# Side-chain replacements in a minibinder for a zinc ribbon protein

The starting design is a 63-residue, two-helix minibinder modelled against a C4-type zinc ribbon domain-containing protein from the Bacteroidota/Chlorobiota group. All structures and binding effects here are computed, not measured.

Target sequence: MATKKATTGSDFTVEEKLKALYNLQTIDSEIDRIRTIRGELPLEVQDLEDDIAGLETRLQNLTDEVNAFEDAIVDRKNMITDALAAIKKYEAQQGKVRNNREFDSINKEIEYQNLEIQLCEKKMNAFKANIESKNELIEVAKTNLDERQKDLEAKKAELDSIIAETEKDEVKLTKQSKAAEKVIEDRLITAYKRIRENSLNGLAVVKVERMACGGCFNKIPPQRILDISLRKKIIVCEHCGRVLVDPEIDGKEEA

Starting binder: SEEEARRELSDRLIRIIERYEEGVRKLKEAIKKGDEKKVRKIMAKLIEILEYIMWYIGVLLSM

Co-folded model of the target and the binder:
């Protein structure tokens, strides 16, 4: 066994290849974590924007209802004015009639107009009560909307800060990943990337855990566990195809 | 051969045991000095080394 480091991946021992792949995956997994965090933050902003849109719609609906009640009050005021004009006209006519039948008929018309006025006034009072109730709801909605808008501005500032900081970390890690790839032969890199792409957790190289694959958790026969520990062959899981390594593969010599 | 595998894994176990012994020595010194940060760091490393020891012993016993 050579203890001398190879200058290219094609000269590496199986042990050196496994260590290089596991190191590369550690770097790539950290890049994945950063990208996941960054991809999740815009969704929080969108959620707040959706909440604000909902509150704006509710505020508009309440405002429209108040306007409708105000219009109904104006309509009832116009009806009262018309009824008062009709009463004045009937009172003038009543002074000119000469028989009791005509007099009583006009009295009934005047009574009808007075009842219409009373009905209009009752409805206007109900509309005014509704307007007061809706105006209180409008003030609560305005307060909630203002609060959510302040939350949105604070969240956007937080997002910008996190993006800036994670961008620095990603640039550094991308350089490290590129350097780590260069010491690994192309065939292994191609297989590694294919397995990571097809894997839900992005892991192509996994440690054995309690006699099972650390990626898919299917049991591994003792003979394969021995072979994995020896680091003389590249051994893949028969179920998921991930490269299997022993738990000490990333161990460091203590200085 | 099986004999060669046993020797190689036994050599790895010996090296890990030596690392454990050195870690215990350093831990005793850190405790006596009262260097609590160093004590925690060494204790964490010793747990890791014990896991490696158990792994190699388990493989050797299964042979």
């Amino acid at each position: 066994m050579a203890t001398k480091k190879a200058t290219t991946g094609s000269d590496f021992t199986v042990e050196e290849k496994l260590k290089a792949l596991y190191n590369l995956q550690t770097i790539d997994s950290e890049i994945d974590r950063i990208r996941t965090i960054r991809g999740e933050l815009p969704l929080e902003v969108q959620d707040l924007e959706d909440d604000i849109a909902g509150l704006e719609t509710r505020l508009q609906n309440l405002t429209d209802e108040v306007n409708a009640f105000e219009d109904a009050i104006v309509d009832r005021k116009n009806m009262i004015t018309d009824a008062l004009a009709a009463i004045k006209k009937y009172e003038a006519q009543q002074g000119k009639v000469r028989n009791n039948r005509e007099f009583d008929s006009i009295n009934k018309e005047i009574e009808y107009q007075n009842l219409e006025i009373q009905l209009c006034e009752k409805k206007m009072n109900a509309f005014k009560a509704n307007i007061e109730s809706k105006n209180e709801l409008i003030e609560v909605a305005k307060t909630n909307l203002d609060e959510r808008q302040k939350d949105l501005e604070a969240k956007k500032a937080e997002l910008d800060s996190i993006i800036a900081e994670t961008e620095k970390d990603e640039v550094k890690l991308t350089k490290q990943s590129k350097a780590a790839e260069k010491v690994i032969e192309d065939r292994l890199i191609t297989a590694y990337k294919r397995i990571r792409e097809n894997s839900l957790n992005g892991l192509a190289v996994v440690k054995v855990e309690r006699m099972a694959c650390g990626g898919c958790f299917n049991k591994i026969p003792p003979q394969r566990i021995l072979d994995i520990s020896l680091r003389k062959k590249i051994i893949v899981c028969e179920h998921c195809g991930r490269v299997l390594v022993d738990p000490e593969i990333d161990g460091k010599e203590e200085a | 051969s099986e004999e060669e595998a046993r020797r190689e894994l036994s050599d790895r176990l010996i090296r890990i045991i030596e690392r454990y012994e050195e870690g215990v020595r350093k831990l005793k010194e850190a405790i006596k000095k009262g260097d609590e940060k160093k004590v925690r760091k060494i204790m964490a490393k010793l747990i890791e080394i014990l896991e490696y020891i158990m792994w190699y012993i388990g493989v050797l016993l299964s042979m």

The binder sits across a short target helix carrying I225, L226, S229 and L230, and along the target's tail from D246 onward. Its first helix contributes A5, E8, L9, R12, I16, R19 and K26. The second contributes Y52, W55, Y56 and V59, with M63 just beyond it.

Each variant is compared with the template, meaning the best design so far. Replacements are always in the binder.

## W55Y

W55, on the second helix, rests against target V208, I225, D246 and P247 and hydrogen-bonds to S229. Should W55Y go into affinity maturation? It is optional: predicted binding is about the same, so the template stays.

Tyrosine keeps all those contacts and also nestles against S229, suggesting that either ring with a hydrogen-bond donor suits this spot. Elsewhere, binder Y56 switches its hydrogen bond from target E248 to D246, R12 settles against target R231, and R19 loses its bond to the target's K252 backbone.

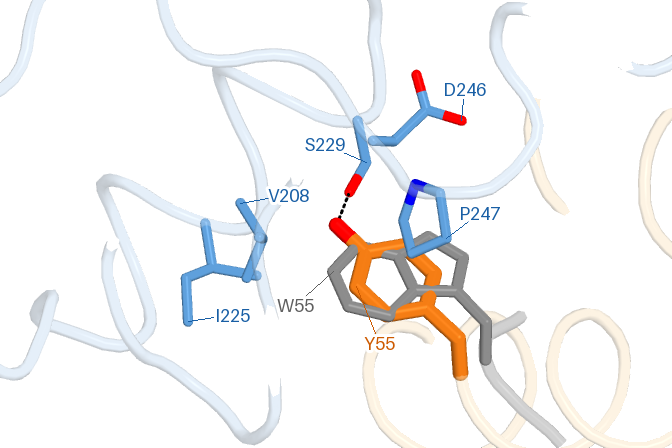
W55Y beside V208, I225, S229, D246 and P247, with the old side chain gray, the new one orange and target residues blue. Each close-up shows one of several predicted models, with close polar atoms joined by dashes; some don't hold up in repeat predictions, and the text doesn't count them.

## V59F

V59, late in the second helix, leans on target L226. Is V59F a better binder, a worse one or equivalent? Far worse, by prediction.

The model cannot place this variant reliably. Phenylalanine is also hydrophobic, but its ring may be too bulky for the space.

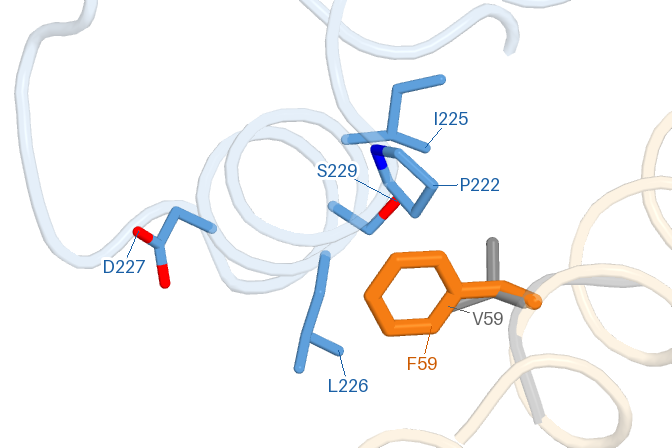
V59F laid onto the template's pose, near target I225, L226 and S229.

## R12W and Y52H

R12 hydrogen-bonds to the backbone of target S229 and L230, despite the positive R231 nearby. Y52 lies against target P247 and E248. What happens if we go with R12W and Y52H? Predicted binding gets much weaker.

No dependable arrangement emerges. Tryptophan probably cannot reproduce arginine's backbone bonds, and histidine offers less surface than tyrosine, but either could be responsible.

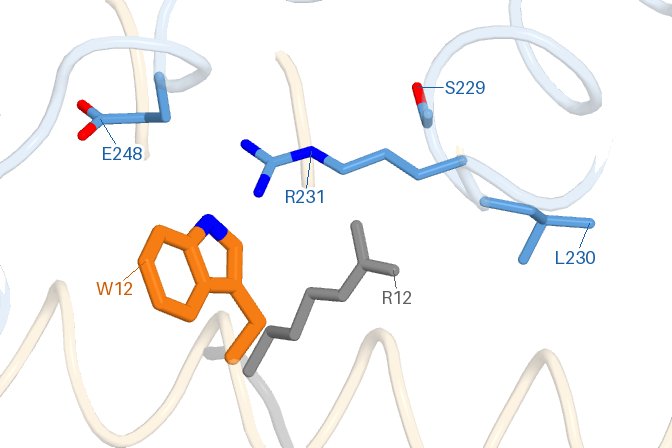
R12W with target S229, L230, R231 and E248.

## R12Y and I16N

Here R12, with its bonds to the target backbone, changes alongside I16, which touches target E248 one turn along. Should R12Y and I16N go forward? No; together they seem to undermine predicted binding severely.

The docking is uncertain. Losing arginine's hydrogen bonds is again plausible, though this variant cannot separate the two replacements.

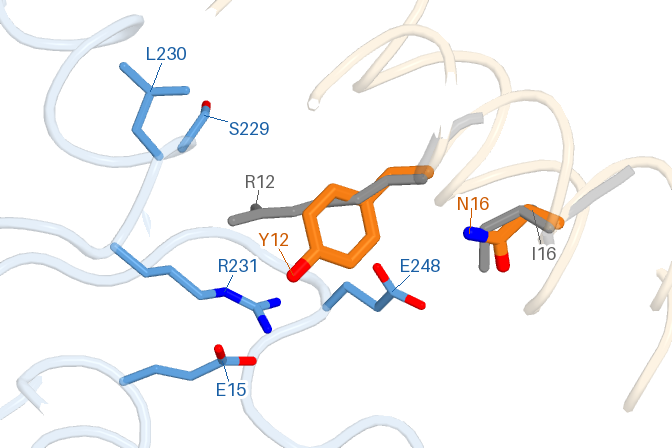
R12Y and I16N laid onto the template's pose, near target S229, L230, R231 and E248.

## L9R, W55F and M63E

L9 contacts target S229 and L230, W55 spans target I225 and P247 while bonding to S229, and M63 covers target L226. How do L9R, W55F and M63E compare with the template? They make a far worse predicted binder.

Its position on the target is unresolved. Two charges land beside leucines and phenylalanine cannot donate a bond to S229, so all three are suspects.

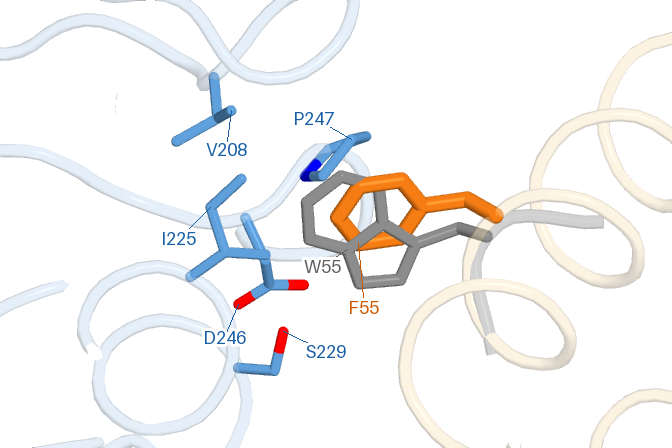
W55F laid onto the template's pose, among target V208, I225, S229, D246 and P247.

## E8L, R19L and K45R

E8 forms a salt bridge with target K232. R19 forms one with target E248 and bonds to the K252 backbone, while K45 only grazes target E254. What do E8L, R19L and K45R do? Computed binding falls sharply.

There is no trustworthy complex to inspect. The leucines remove two salt bridges, a likely cost, but no single replacement can be blamed.

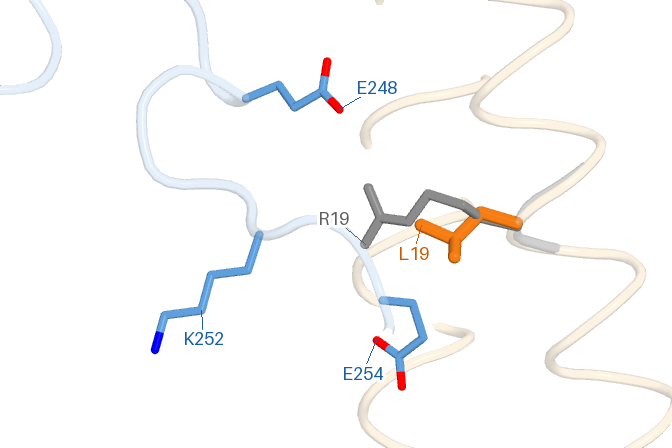
R19L laid onto the template's pose, near target E248, K252 and E254.

## A5L

A5, early in the first helix, sits against target L230. Is A5L worth carrying forward? No; it is predicted to weaken binding greatly.

The model finds no convincing fit. Alanine probably allows a close approach that leucine obstructs.

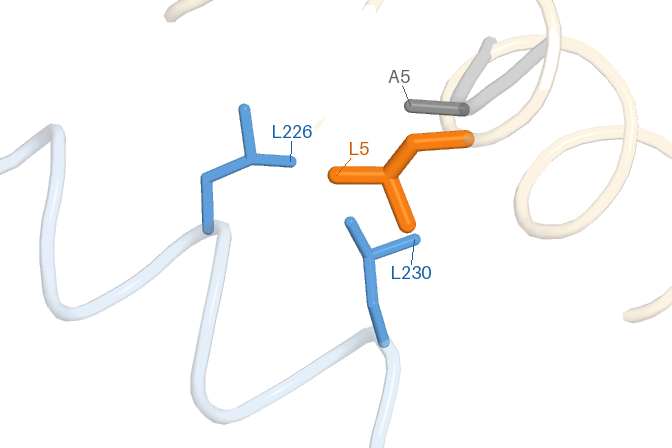
A5L laid onto the template's pose, beside target L226 and L230.

## E8R, L9R and R12H

E8 pairs with target K232, while L9 and R12 both engage target S229 and L230. Are E8R, L9R and R12H better, worse or equivalent? The prediction is far worse.

The binder has no clear placement. Two new arginines near target R231 and K232 may be repelled, and histidine may fall short of the backbone. Their separate effects are unknown.

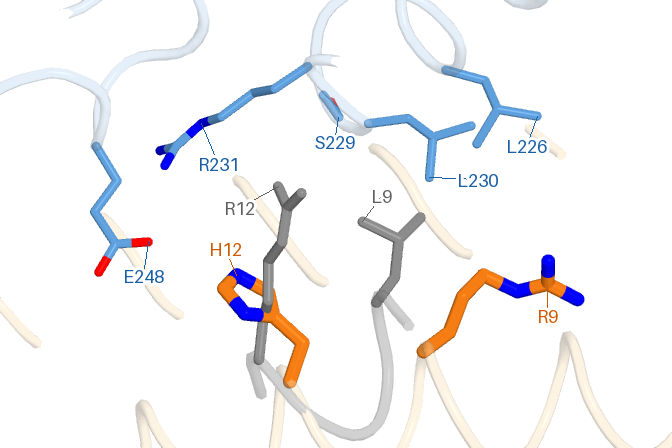
R12H and L9R laid onto the template's pose, near target L226, S229, L230 and R231.

## R19Y

R19 reaches from the first helix to target E248 and the K252 backbone. What happens with R19Y? Modelled binding becomes much weaker.

The geometry is uncertain, but neutral tyrosine cannot form the salt bridge, so charge probably matters here.

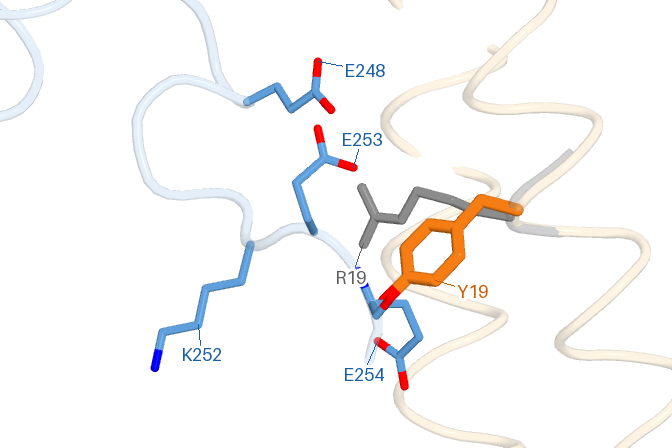
R19Y laid onto the template's pose, near target E248, K252, E253 and E254.

## M63W

M63, the binder's last residue, rests on target L226. Should M63W be kept? No; it seems to reduce predicted binding, though less drastically than V59F.

This variant also docks ambiguously. A rigid indole may fit against L226 less easily than flexible methionine.

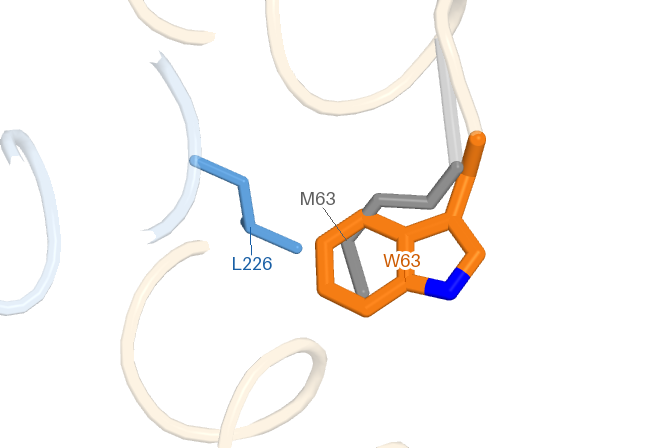
M63W beside target L226.

## R19H

The template's R19 holds target E248 through charge and the K252 backbone through a hydrogen bond. Where does R19H stand? It is a far worse binder in the model.

No reliable contacts can be read. Histidine is shorter and mostly uncharged, which again points to the salt bridge.

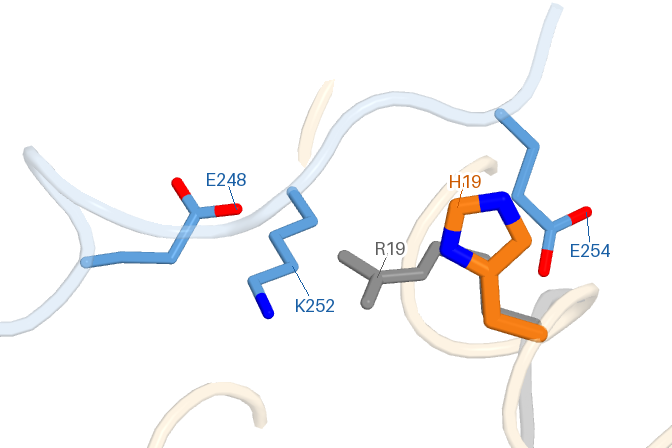
R19H with target E248, K252 and E254.

## K45R and W55Y

K45, on the second helix, just brushes target E254. W55 covers the target patch around I225 and P247 and bonds to S229. What happens if we combine K45R and W55Y? Predicted binding improves, and this variant becomes the template.

R45 hydrogen-bonds to the backbone of target K252 and E254 and touches A255. Y55 keeps the S229 bond, and binder Y56 again trades target E248 for D246. Binder R12 and R19 pick up contact with target R231 and K252, respectively.

Since W55Y alone changed little, the gain likely depends on K45R, whose guanidinium group can bridge several backbone oxygens.

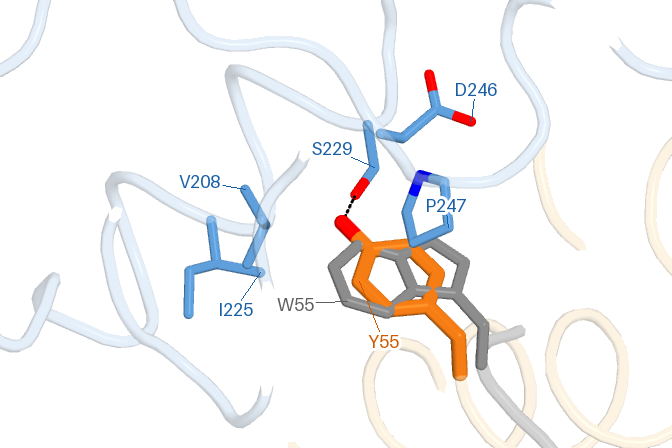
W55Y among target V208, I225, S229, D246 and P247.

## R45L and V59I

R45 now grips the backbone of the target's tail, and V59 still meets target L226. Should R45L and V59I advance? No; predicted binding suffers badly.

The model loses any definite docking. Leucine cannot make arginine's hydrogen bonds, and isoleucine may crowd L226; either or both could matter.

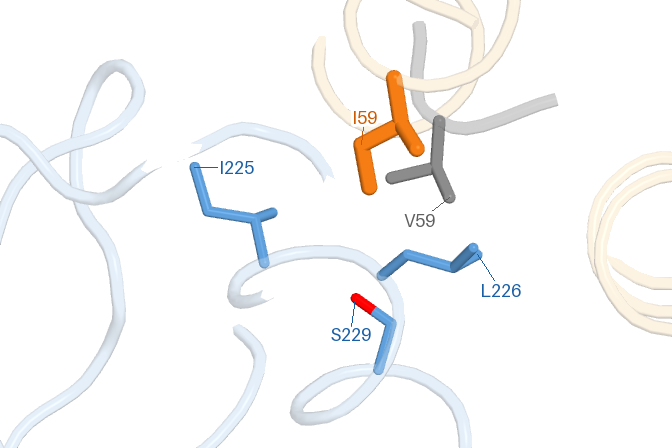
V59I near target I225, L226 and S229.

## R19H with R45 and Y55 present

In this template, R19 pairs with target E248, bonds to the K252 backbone and lies against K252 and E253. Is R19H better, worse or equivalent here? Worse, according to the model, though by less than before.

H19 touches target E253 and bonds to its backbone but loses E248 and K252. A backbone bond apparently cannot make up for those losses.

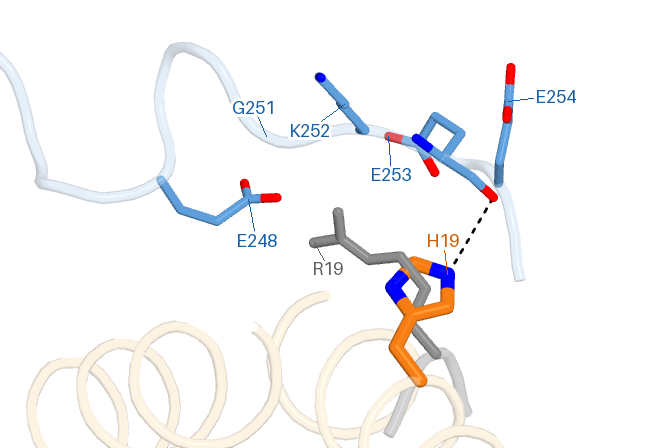
R19H with target E248, G251, K252, E253 and E254.

## I16N

I16 presents a hydrocarbon side chain to the acidic target E248. What does I16N do by itself? Computed binding improves, making this the new template.

N16 hydrogen-bonds to E248, and binder Y56 regains its own bond there. An amide probably suits the carboxylate better, even though binder E8 loses its salt bridge, L9 leaves target S229 and R19 stops resting on target K252. This casts suspicion on R12Y in the earlier pairing, although that template differed.

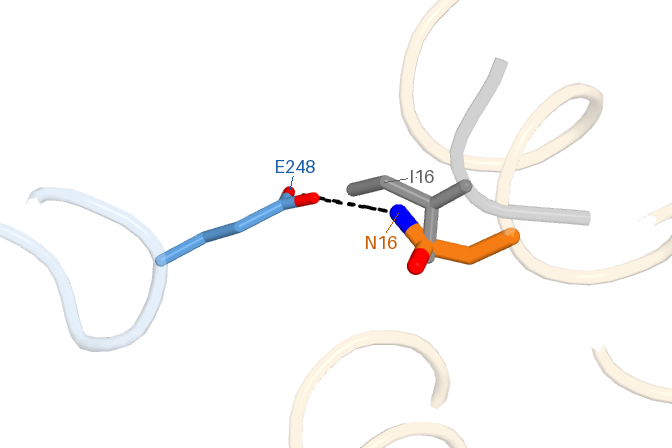
I16N beside target E248.

## E2M, E8I and I49W

E2 and E8 on the first helix, and I49 on the second, have no consistent target contact in this template. Should E2M, E8I and I49W go into affinity maturation? Yes; they seem to boost predicted binding, and all three are kept.

I8 settles against target L230, M2 skims target L226, and W49 finds no lasting partner. Binder R15 also gains a salt bridge with target E248. Added hydrophobic cover on L230 is a plausible explanation, but none of the three is tested alone.

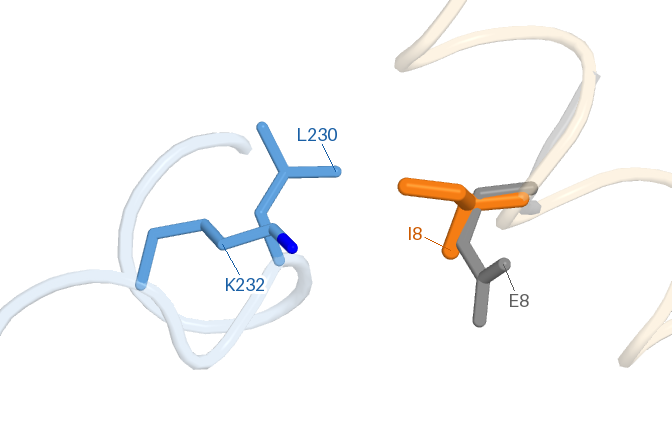
E8I with target L230 and K232.

## What this target wants

The best design carries E2M, E8I, I16N, K45R, I49W and W55Y. It has a confidently modelled interface and is predicted to bind far better than the start.

Final binder: SMEEARRILSDRLIRNIERYEEGVRKLKEAIKKGDEKKVRKIMARLIEWLEYIMYYIGVLLSM

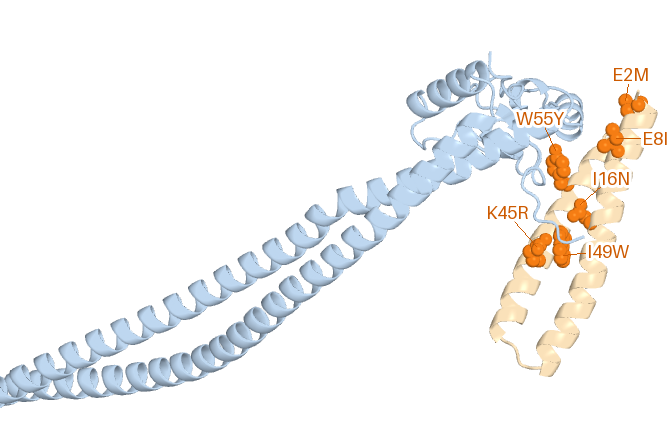
The final complex, with the target pale blue, the binder pale orange and side chains that differ from the start as orange spheres.

The predictions favor closely fitted hydrophobic cover for the target's two leucines: A5, I8 and L9 on L230, and V59 and M63 on L226. At binder position 55, they accept tyrosine or tryptophan, rings that cover target I225 and P247 while bonding to S229. Binder Y52 adds further contact with P247.

Around target E248, they favor positive charges and hydrogen-bond donors: binder R15, N16, R19 and Y56. Arginine also appears to suit the target's exposed backbone at binder positions 12 and 45, although R45's contacts do not persist in the final model.

The clearest things to avoid are extra bulk at 5, 59 and 63, and loss of the arginine at 19. Replacing R12 or putting a charge at 9 also looks unfavorable, but that evidence comes only from combined replacements.